Side-chain changes in a minibinder against RNA 2',3'-cyclic phosphodiesterase

The target, an RNA 2',3'-cyclic phosphodiesterase from Thermodesulfobacteriota: MMRAFLGIDLPSELKKGLSELEKIKQPEGLKAKWVEEENFHLTLVFFGNVSADLLERLSKSVEKVLTNYPGFVLTIDKIGFFPEKGTPRVVWIGLKEPTGTLVKLVEDLHKAFKKFKLKLDQRFHPHITLFRVKELVNKTAFEEYFKNLSEIAQKLEGFRFPVKEVKFFESTLTPKGPIYKTLKEVSLGL

The starting binder, 63 residues long: MTEYERDVLDDARAYLDFKRANPDNHEAIGFLLYLITHDHGISRDDMLRYVREYRRLKRERRI

Folding the sequences together gives this model.
Amino acid sequence: MMRAFLGIDLPSELKKGLSELEKIKQPEGLKAKWVEEENFHLTLVFFGNVSADLLERLSKSVEKVLTNYPGFVLTIDKIGFFPEKGTPRVVWIGLKEPTGTLVKLVEDLHKAFKKFKLKLDQRFHPHITLFRVKELVNKTAFEEYFKNLSEIAQKLEGFRFPVKEVKFFESTLTPKGPIYKTLKEVSLGL
Amino acid sequence: MTEYERDVLDDARAYLDFKRANPDNHEAIGFLLYLITHDHGISRDDMLRYVREYRRLKRERRI
């Protein structure tokens, strides 16, 4: 059994730009767990624990779905955090894909996966996680920090990159959190 | 308890606190659940199981 998800990897330049945001001085009383530079990604579908046999069958279904999809472009949007009322838990950077291709692709993947009778979350809110909030004492200081972070992150807003493949990732749990490994790459159609 | 397990239970607590404070905002509750499950790389059902486990541990004063 391995924990697996389907995702879109990011160009190295974008990953580097995202990781540089961690250098902005954090306020006292915030404990943040940043995503490691190599781990930045967009999740499409999370499968949970799957056998090697199931993973191969999922992969073949993904190949079939992707035959109908030419490459498309993603654009980096603004950063955000959630929840906005109460204690923030996740800070993320958004994505735009105005043709609707990304949403349609995820919908078609879920349709193709119905035959496997997996209990998948069908919600899709495209985002790239920057960090999780482990502890926060002073929300006003966080909001000031987030404003500074947002101003610097504007340099990334509008960054465009092509999506030519999706990846199956294995998530290996360690005491300090997950480590991601590429299991398989599946190309979009030409 | 591992650091990962502690992080998941912390998010379970945060989920319950948010739900209690915002009981009528079903969309926001669902979005929070989506975010924390994806960040921990676990299924929605597994995350909801952690939420139930947090309630039990808190009731028994084990956390």
């Amino acid at each position: 059994m391995m924990r697996a998800f389907l995702g879109i990897d990011l160009p190295s330049e974008l990953k580097k730009g995202l990781s540089e945001l961690e250098k902005i001085k954090q306020p006292e009383g915030l404990k943040a767990k940043w995503v490691e530079e190599e781990n930045f990604h967009l999740t499409l579908v999370f499968f949970g624990n799957v056998s090697a046999d199931l993973l191969e069958r999922l992969s073949k279904s993904v190949e079939k779905v992707l035959t109908n999809y030419p490459g498309f472009v993603l654009t980096i949007d603004k950063i955000g955090f959630f929840p906005e009322k109460g204690t923030p838990r996740v800070v993320w950077i958004g994505l735009k894909e105005p043709t609707g291709t990304l949403v349609k692709l995820v919908e078609d993947l879920h349709k193709a996966f119905k035959k496997f009778k997996l209990k998948l979350d069908q919600r899709f809110h495209p985002h790239i996680t920057l960090f999780r909030v482990k502890e926060l004492v002073n929300k006003t200081a966080f909001e000031e920090y987030f404003k500074n972070l947002s101003e610097i992150a504007q340099k990334l807003e509008g960054f465009r990159f092509p999506v030519k493949e999706v990846k199956f990732f294995e998530s290996t749990l360690t005491p300090k959190g997950p480590i991601y490994k590429t299991l398989k790459e599946v190309s979009l159609g030409l | 308890m591992t650091e990962y397990e502690r992080d998941v239970l912390d998010d379970a607590r945060a989920y319950l606190d948010f739900k209690r404070a915002n009981p009528d905002n079903h969309e926001a509750i669902g979005f929070l659940l989506y975010l924390i499950t994806h960040d921990h790389g676990i299924s929605r059902d597994d995350m909801l199981r952690y939420v139930r486990e947090y309630r039990r541990l808190k009731r028994e004063r084990r956390i």

Nothing was tested at the bench; all structures and effects on binding were predicted by a model.

The site spanned several strands and loops of the target. It combined ring-bearing residues such as Phe82, His125 and His127 with basic ones such as Arg3, Arg89, Arg123, Arg132 and Lys134. The binder's first helix supplied acidic side chains and reached target Pro175, its second packed against the rings, and its third met target Lys119 and Asp121. Each mutant was made from, and compared with, the current lead, meaning the best design so far.

The change Y34R replaced a tyrosine in the binder's second helix that lay against target Arg123, Phe124, His125 and His127. The prediction was a probable impairment of binding. The mutant could not be placed reliably, but it plausibly suffered from losing a broad ring and bringing positive charge near target Arg123.

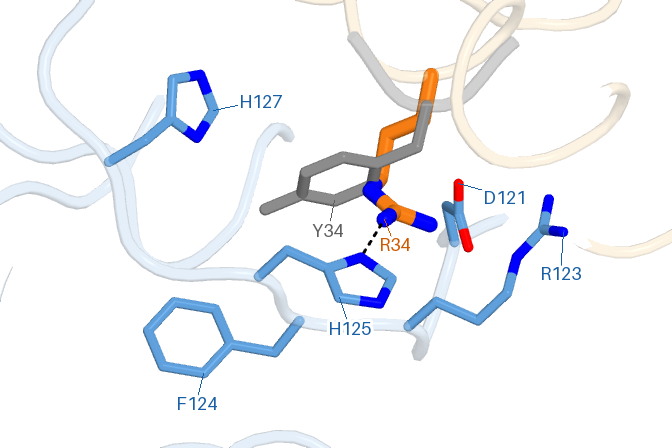
Y34R, with the old side chain in gray, the new one in orange, and target Asp121, Arg123, Phe124, His125 and His127 in blue. The close-ups each come from a single predicted structure, whose polar contacts are dashed; some don't hold up in repeat predictions, and the text doesn't count them.

In the first helix, D7Y replaced an aspartate that formed a salt bridge with target Lys134. This form of the binder was predicted to grip the target less tightly. Its pose was uncertain, though a neutral tyrosine would be unable to keep the charge pair.

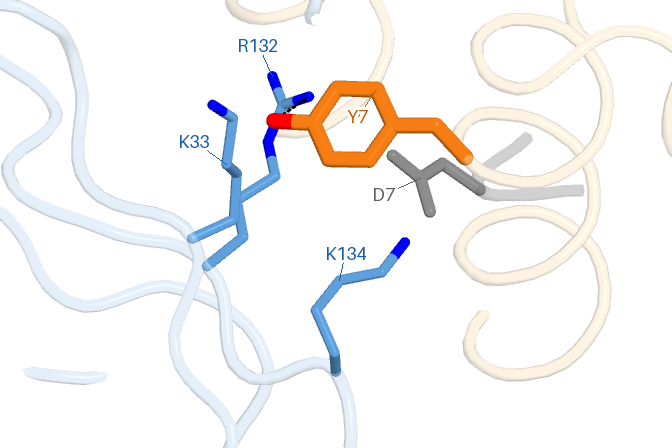
D7Y beside target Lys33, Arg132 and Lys134.

Y4V altered binder Tyr4, which rested on target Leu173 and made a backbone-to-backbone hydrogen bond with target Pro175. With Y4V, the modelled complex seemed more loosely bound. No dependable structure emerged. Valine is shorter and less comfortable in a helix, so either packing or local shape may have suffered.

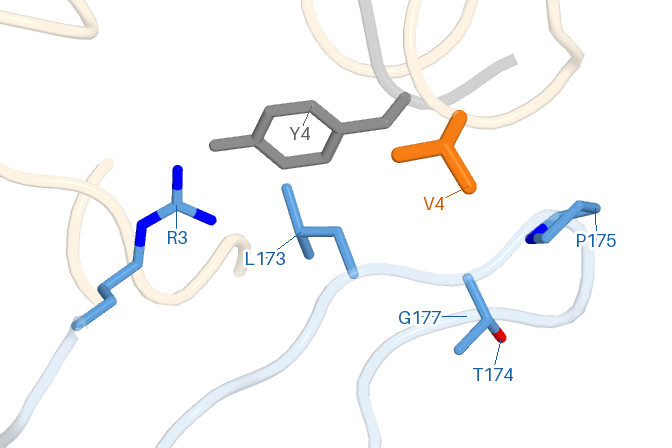
Y4V near target Leu173, Thr174, Pro175 and Gly177.

I42W enlarged a residue in the loop between the binder's second and third helices, where isoleucine only grazed target Arg3 and Phe46. The substitution was neutral for predicted affinity and was not kept. Tryptophan made the same glancing contacts. Elsewhere, binder Glu3 and Asp7 gained salt bridges while binder Asp11 and Asp45 lost theirs, perhaps an even trade.

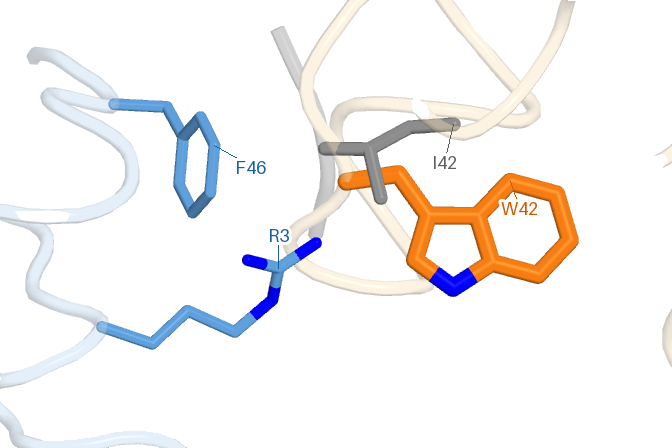
I42W with target Arg3 and Phe46.

D7N and G41N came together. Binder Asp7 had paired with target Lys134, and the backbone of binder Gly41 had hydrogen-bonded to target Arg3. The computed effect was a probable impairment, with no trustworthy pose. The lost charge could have been responsible, as could the loss of glycine's backbone freedom in a loop.

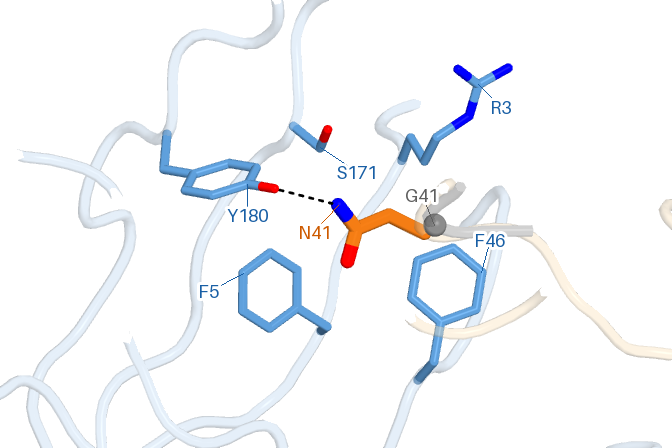
G41N among target Arg3, Phe5, Phe46, Ser171 and Tyr180.

G30D added a side chain to the second helix, where glycine had just brushed target Arg123. The G30D form was expected to grip about as tightly as the current lead, which stayed in place. The aspartate packed against that arginine and formed a salt bridge with it, but binder Tyr34 lost contact with target Phe124. An attractive new pairing need not be a net gain.

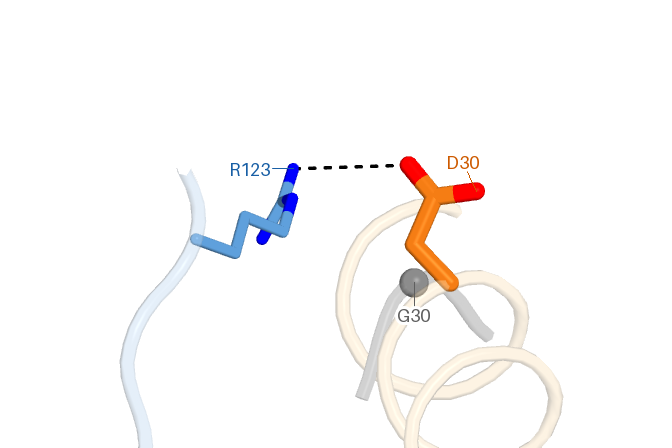
G30D next to target Arg123.

A14D put an acid in the first helix, where alanine had sat against target Arg89. With it, the complex seemed more loosely bound in the model, and its geometry was unclear. Although aspartate beside arginine looks appealing, the position may have needed a small nonpolar contact, and aspartate also supports a helix less well.

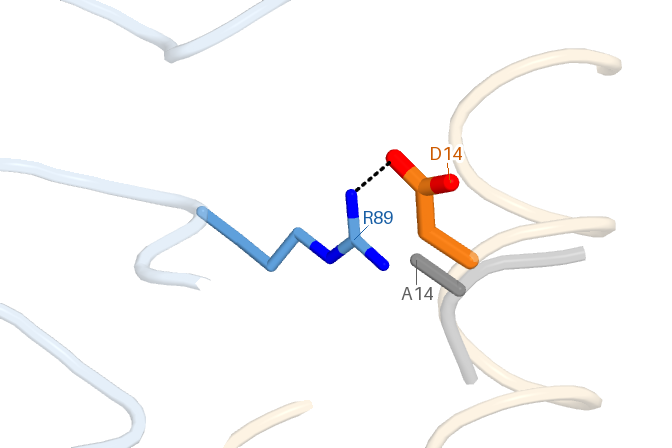
A14D next to target Arg89.

D7N was then made alone, replacing the binder's partner for target Lys134 with an amide of similar size. The substitution reduced predicted affinity. There was no reliable pose to inspect, but since tyrosine and asparagine both did worse here, the negative charge was probably what mattered.

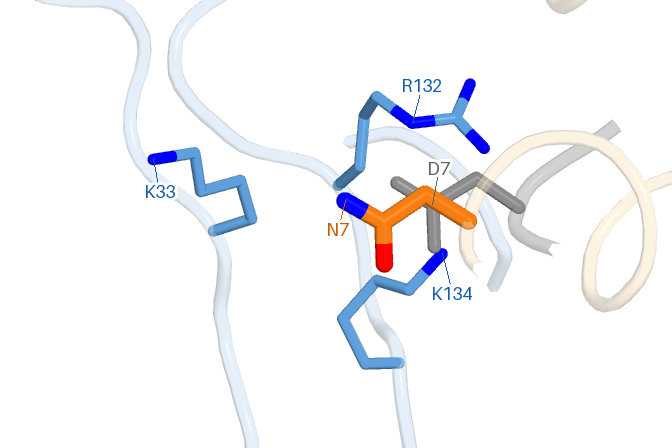
D7N beside target Lys33, Arg132 and Lys134.

T37S removed a methyl group from a second-helix residue that had no lasting contact with the target. The prediction was a large improvement in binding, and this mutant became the current lead. Serine made no consistent contact either. Elsewhere, binder Asp7 added a salt bridge to target Arg132, binder Ile42 settled against target Arg3, and binder Gly41 moved its backbone hydrogen bond from that arginine to target Ser171. Binder Asp45 lost its bridge to target Lys119. The binder may have seated itself differently, but the contacts did not reveal why.

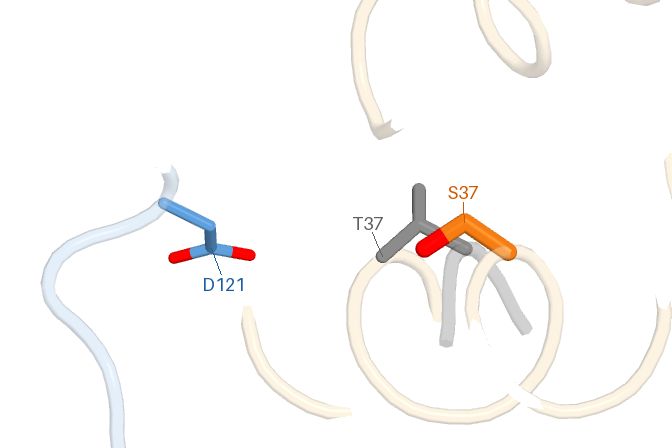
T37S with target Asp121.

D24G, in the loop after the first helix, was combined with R49D in the third helix. Neither original residue touched the target consistently. The double mutant was predicted to grip more tightly and became the current lead. The new residues also lacked lasting contacts, although binder Leu32 now reached target Pro83. A freer loop or a more negative binder facing a basic site could have helped; the two changes were not separated.

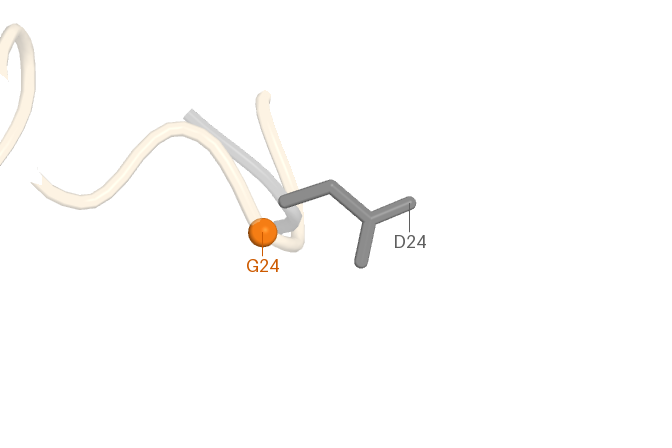
D24G, with no target residue close enough to be drawn.

D7G and F18V both altered the first helix. Binder Asp7 by now bridged target Arg132 and Lys134, while binder Phe18 lay on target Phe82 and Pro83. With both changes, the modelled complex seemed far more loosely bound, and no convincing pose was found. Losing salt bridges, aromatic packing and helix stability could all have contributed, in unknown shares.

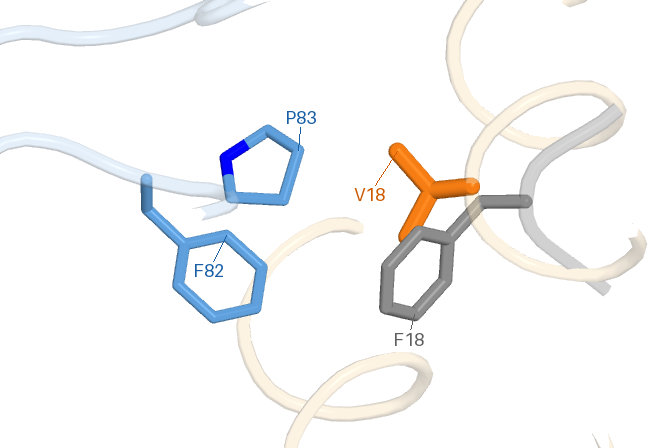
F18V beside target Phe82 and Pro83.

D45N neutralized a third-helix aspartate that now only skimmed target Lys119. The substitution left computed affinity about the same and was not carried forward. Asparagine touched the lysine just as lightly, and binder Glu3 gained a salt bridge to target Lys33. Unlike the charge at binder position 7, this one appeared dispensable.

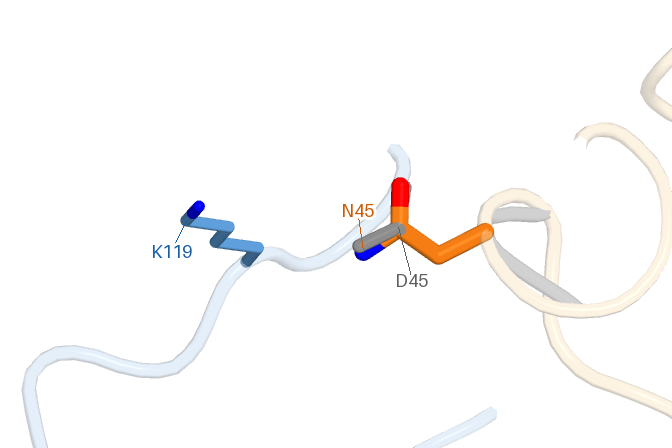
D45N next to target Lys119.

D39A shortened a second-helix aspartate that packed against target Val90, Thr129 and Arg132 and hydrogen-bonded to the threonine. The model indicated a probable improvement, making this the current lead. Alanine kept only the contact with target Arg132. Binder Asp7 now packed on that arginine too, and binder His38 exchanged target Phe46 for target His127. Stripping water from a polar group is costly, and the old hydrogen bond may not have repaid that cost.

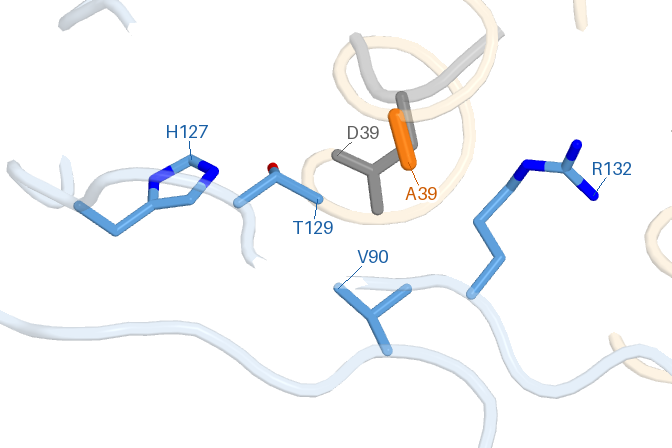
D39A among target Val90, His127, Thr129 and Arg132.

H40W came with Y50M. Binder His40, in the second helix, leaned on target Arg132, while binder Tyr50, in the third, had no regular target partner. This form was predicted to grip less tightly. Tryptophan kept the arginine contact and methionine made no stable one. Despite gains at binder Asp11 and His38, target Pro175 lost its packing with binder Thr2 and its backbone hydrogen bonds to binder Glu3 and Tyr4. Loosening that end was a plausible cause, though neither change could be singled out.

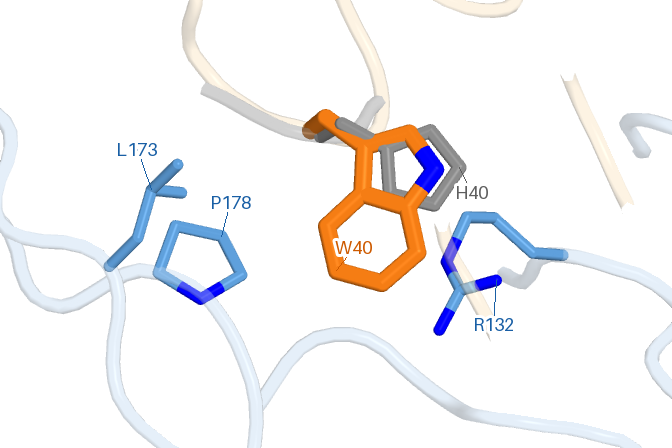
H40W near target Arg132, Leu173 and Pro178.

G30D returned alongside A39N. In the current lead, the backbone of binder Gly30 hydrogen-bonded to target Arg123, and binder Ala39 touched target Arg132. With the pair, the computed complex seemed more loosely bound. The new aspartate bridged to target Arg123, and the asparagine restored the contacts with target Val90 and Thr129, hydrogen bond included. Packing was lost between binder Asp7 and target Lys134, and between binder His38 and target His127. A polar group at position 39 was the likelier burden, although G30D had been neutral only in an earlier background.

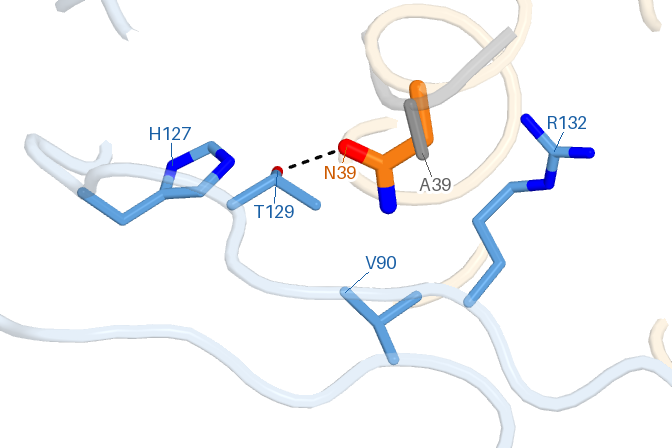
A39N among target Val90, His127, Thr129 and Arg132.

D46E lengthened a third-helix acid that formed a salt bridge with target Arg3. The substitution was neutral with respect to predicted affinity, so the current lead stood. Glutamate kept the bridge, packed against the arginine and hydrogen-bonded to target Asn49. The cost of ordering a longer side chain may have offset those additions.

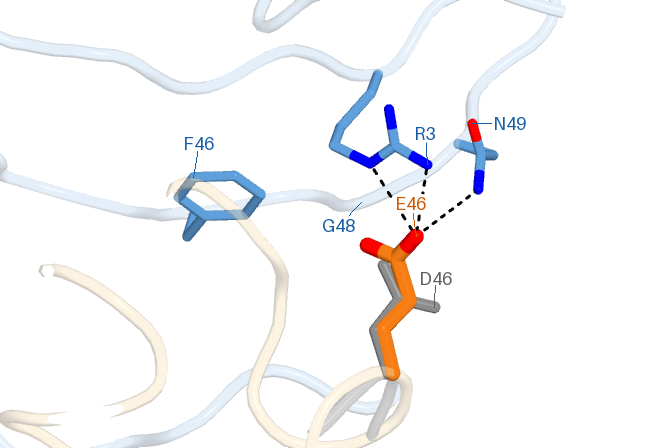
D46E with target Arg3, Phe46, Gly48 and Asn49.

I42R placed a charge in the binder loop where isoleucine now nestled against target Arg3 and Leu173. The predicted result was a probable impairment. Arginine lost that packing and sat close to target Arg3, suggesting repulsion, and binder Glu3 lost its backbone bond to target Pro175. Since tryptophan had been tolerated earlier, charge seemed a better explanation than size.

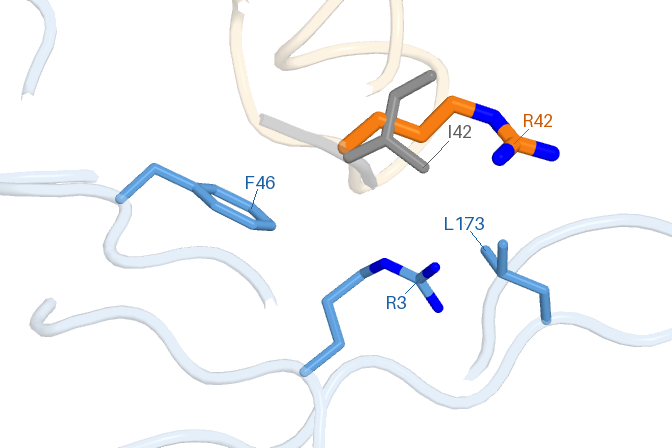
I42R near target Arg3, Phe46 and Leu173.

R44D reversed the charge of a third-helix arginine that lay against target Asp121 and near target Arg123. The R44D form was expected to grip about as tightly and was not adopted. Aspartate bridged to target Arg123 but stayed against the like-charged target Asp121, apparently exchanging one repulsion for another. Binder Asp45 regained its bridge to target Lys119, while binder His38 lost its packing on target His127.

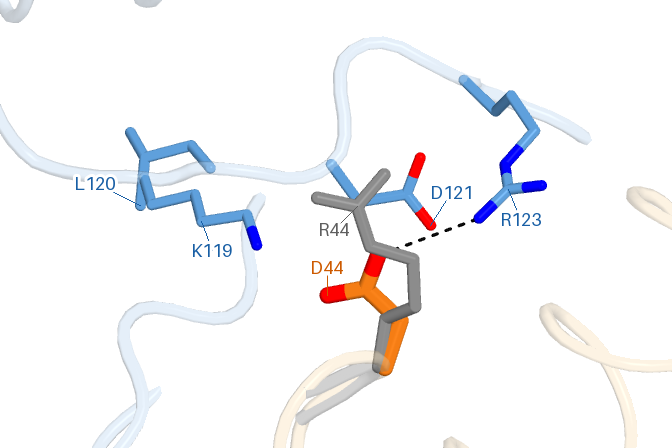
R44D beside target Lys119, Leu120, Asp121 and Arg123.

The best design overall carried D24G, T37S, D39A and R49D. It was predicted to bind far better than the start, with a confidently modelled interface.

Its sequence: MTEYERDVLDDARAYLDFKRANPGNHEAIGFLLYLISHAHGISRDDMLDYVREYRRLKRERRI

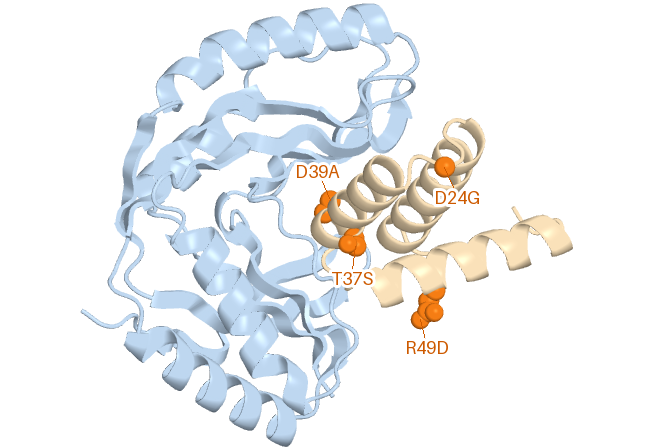
The whole final complex, with the target pale blue, the binder pale orange, and side chains that differ from the start as orange spheres.

The predictions favored a binder that combined aromatic packing with well-placed negative charge. Binder Tyr34 lay along target Arg123, Phe124, His125 and His127, and binder Tyr4 held the region around target Leu173 and Pro175, supported by backbone hydrogen bonds. Binder position 7 called for an acid facing target Arg132 and Lys134. Binder Phe18, Phe31, Leu32 and Leu35 covered the patch around target Phe82, although none was changed alone.

The models also preferred alanine at binder positions 14 and 39, a hydrophobic residue at 42, and serine over threonine at 37. Gly24 and Asp49 of the binder were favored as a pair, so positions without direct contacts deserved attention too. Binder positions 30, 44, 45 and 46 tolerated the single changes tried, but extra salt bridges or hydrogen bonds there brought no clear predicted gain. The changes to avoid, by these predictions, were removing the binder's contacting tyrosines, neutralizing its Asp7, placing aspartate at 14 or a polar group at 39, and setting a positive charge beside target Arg3.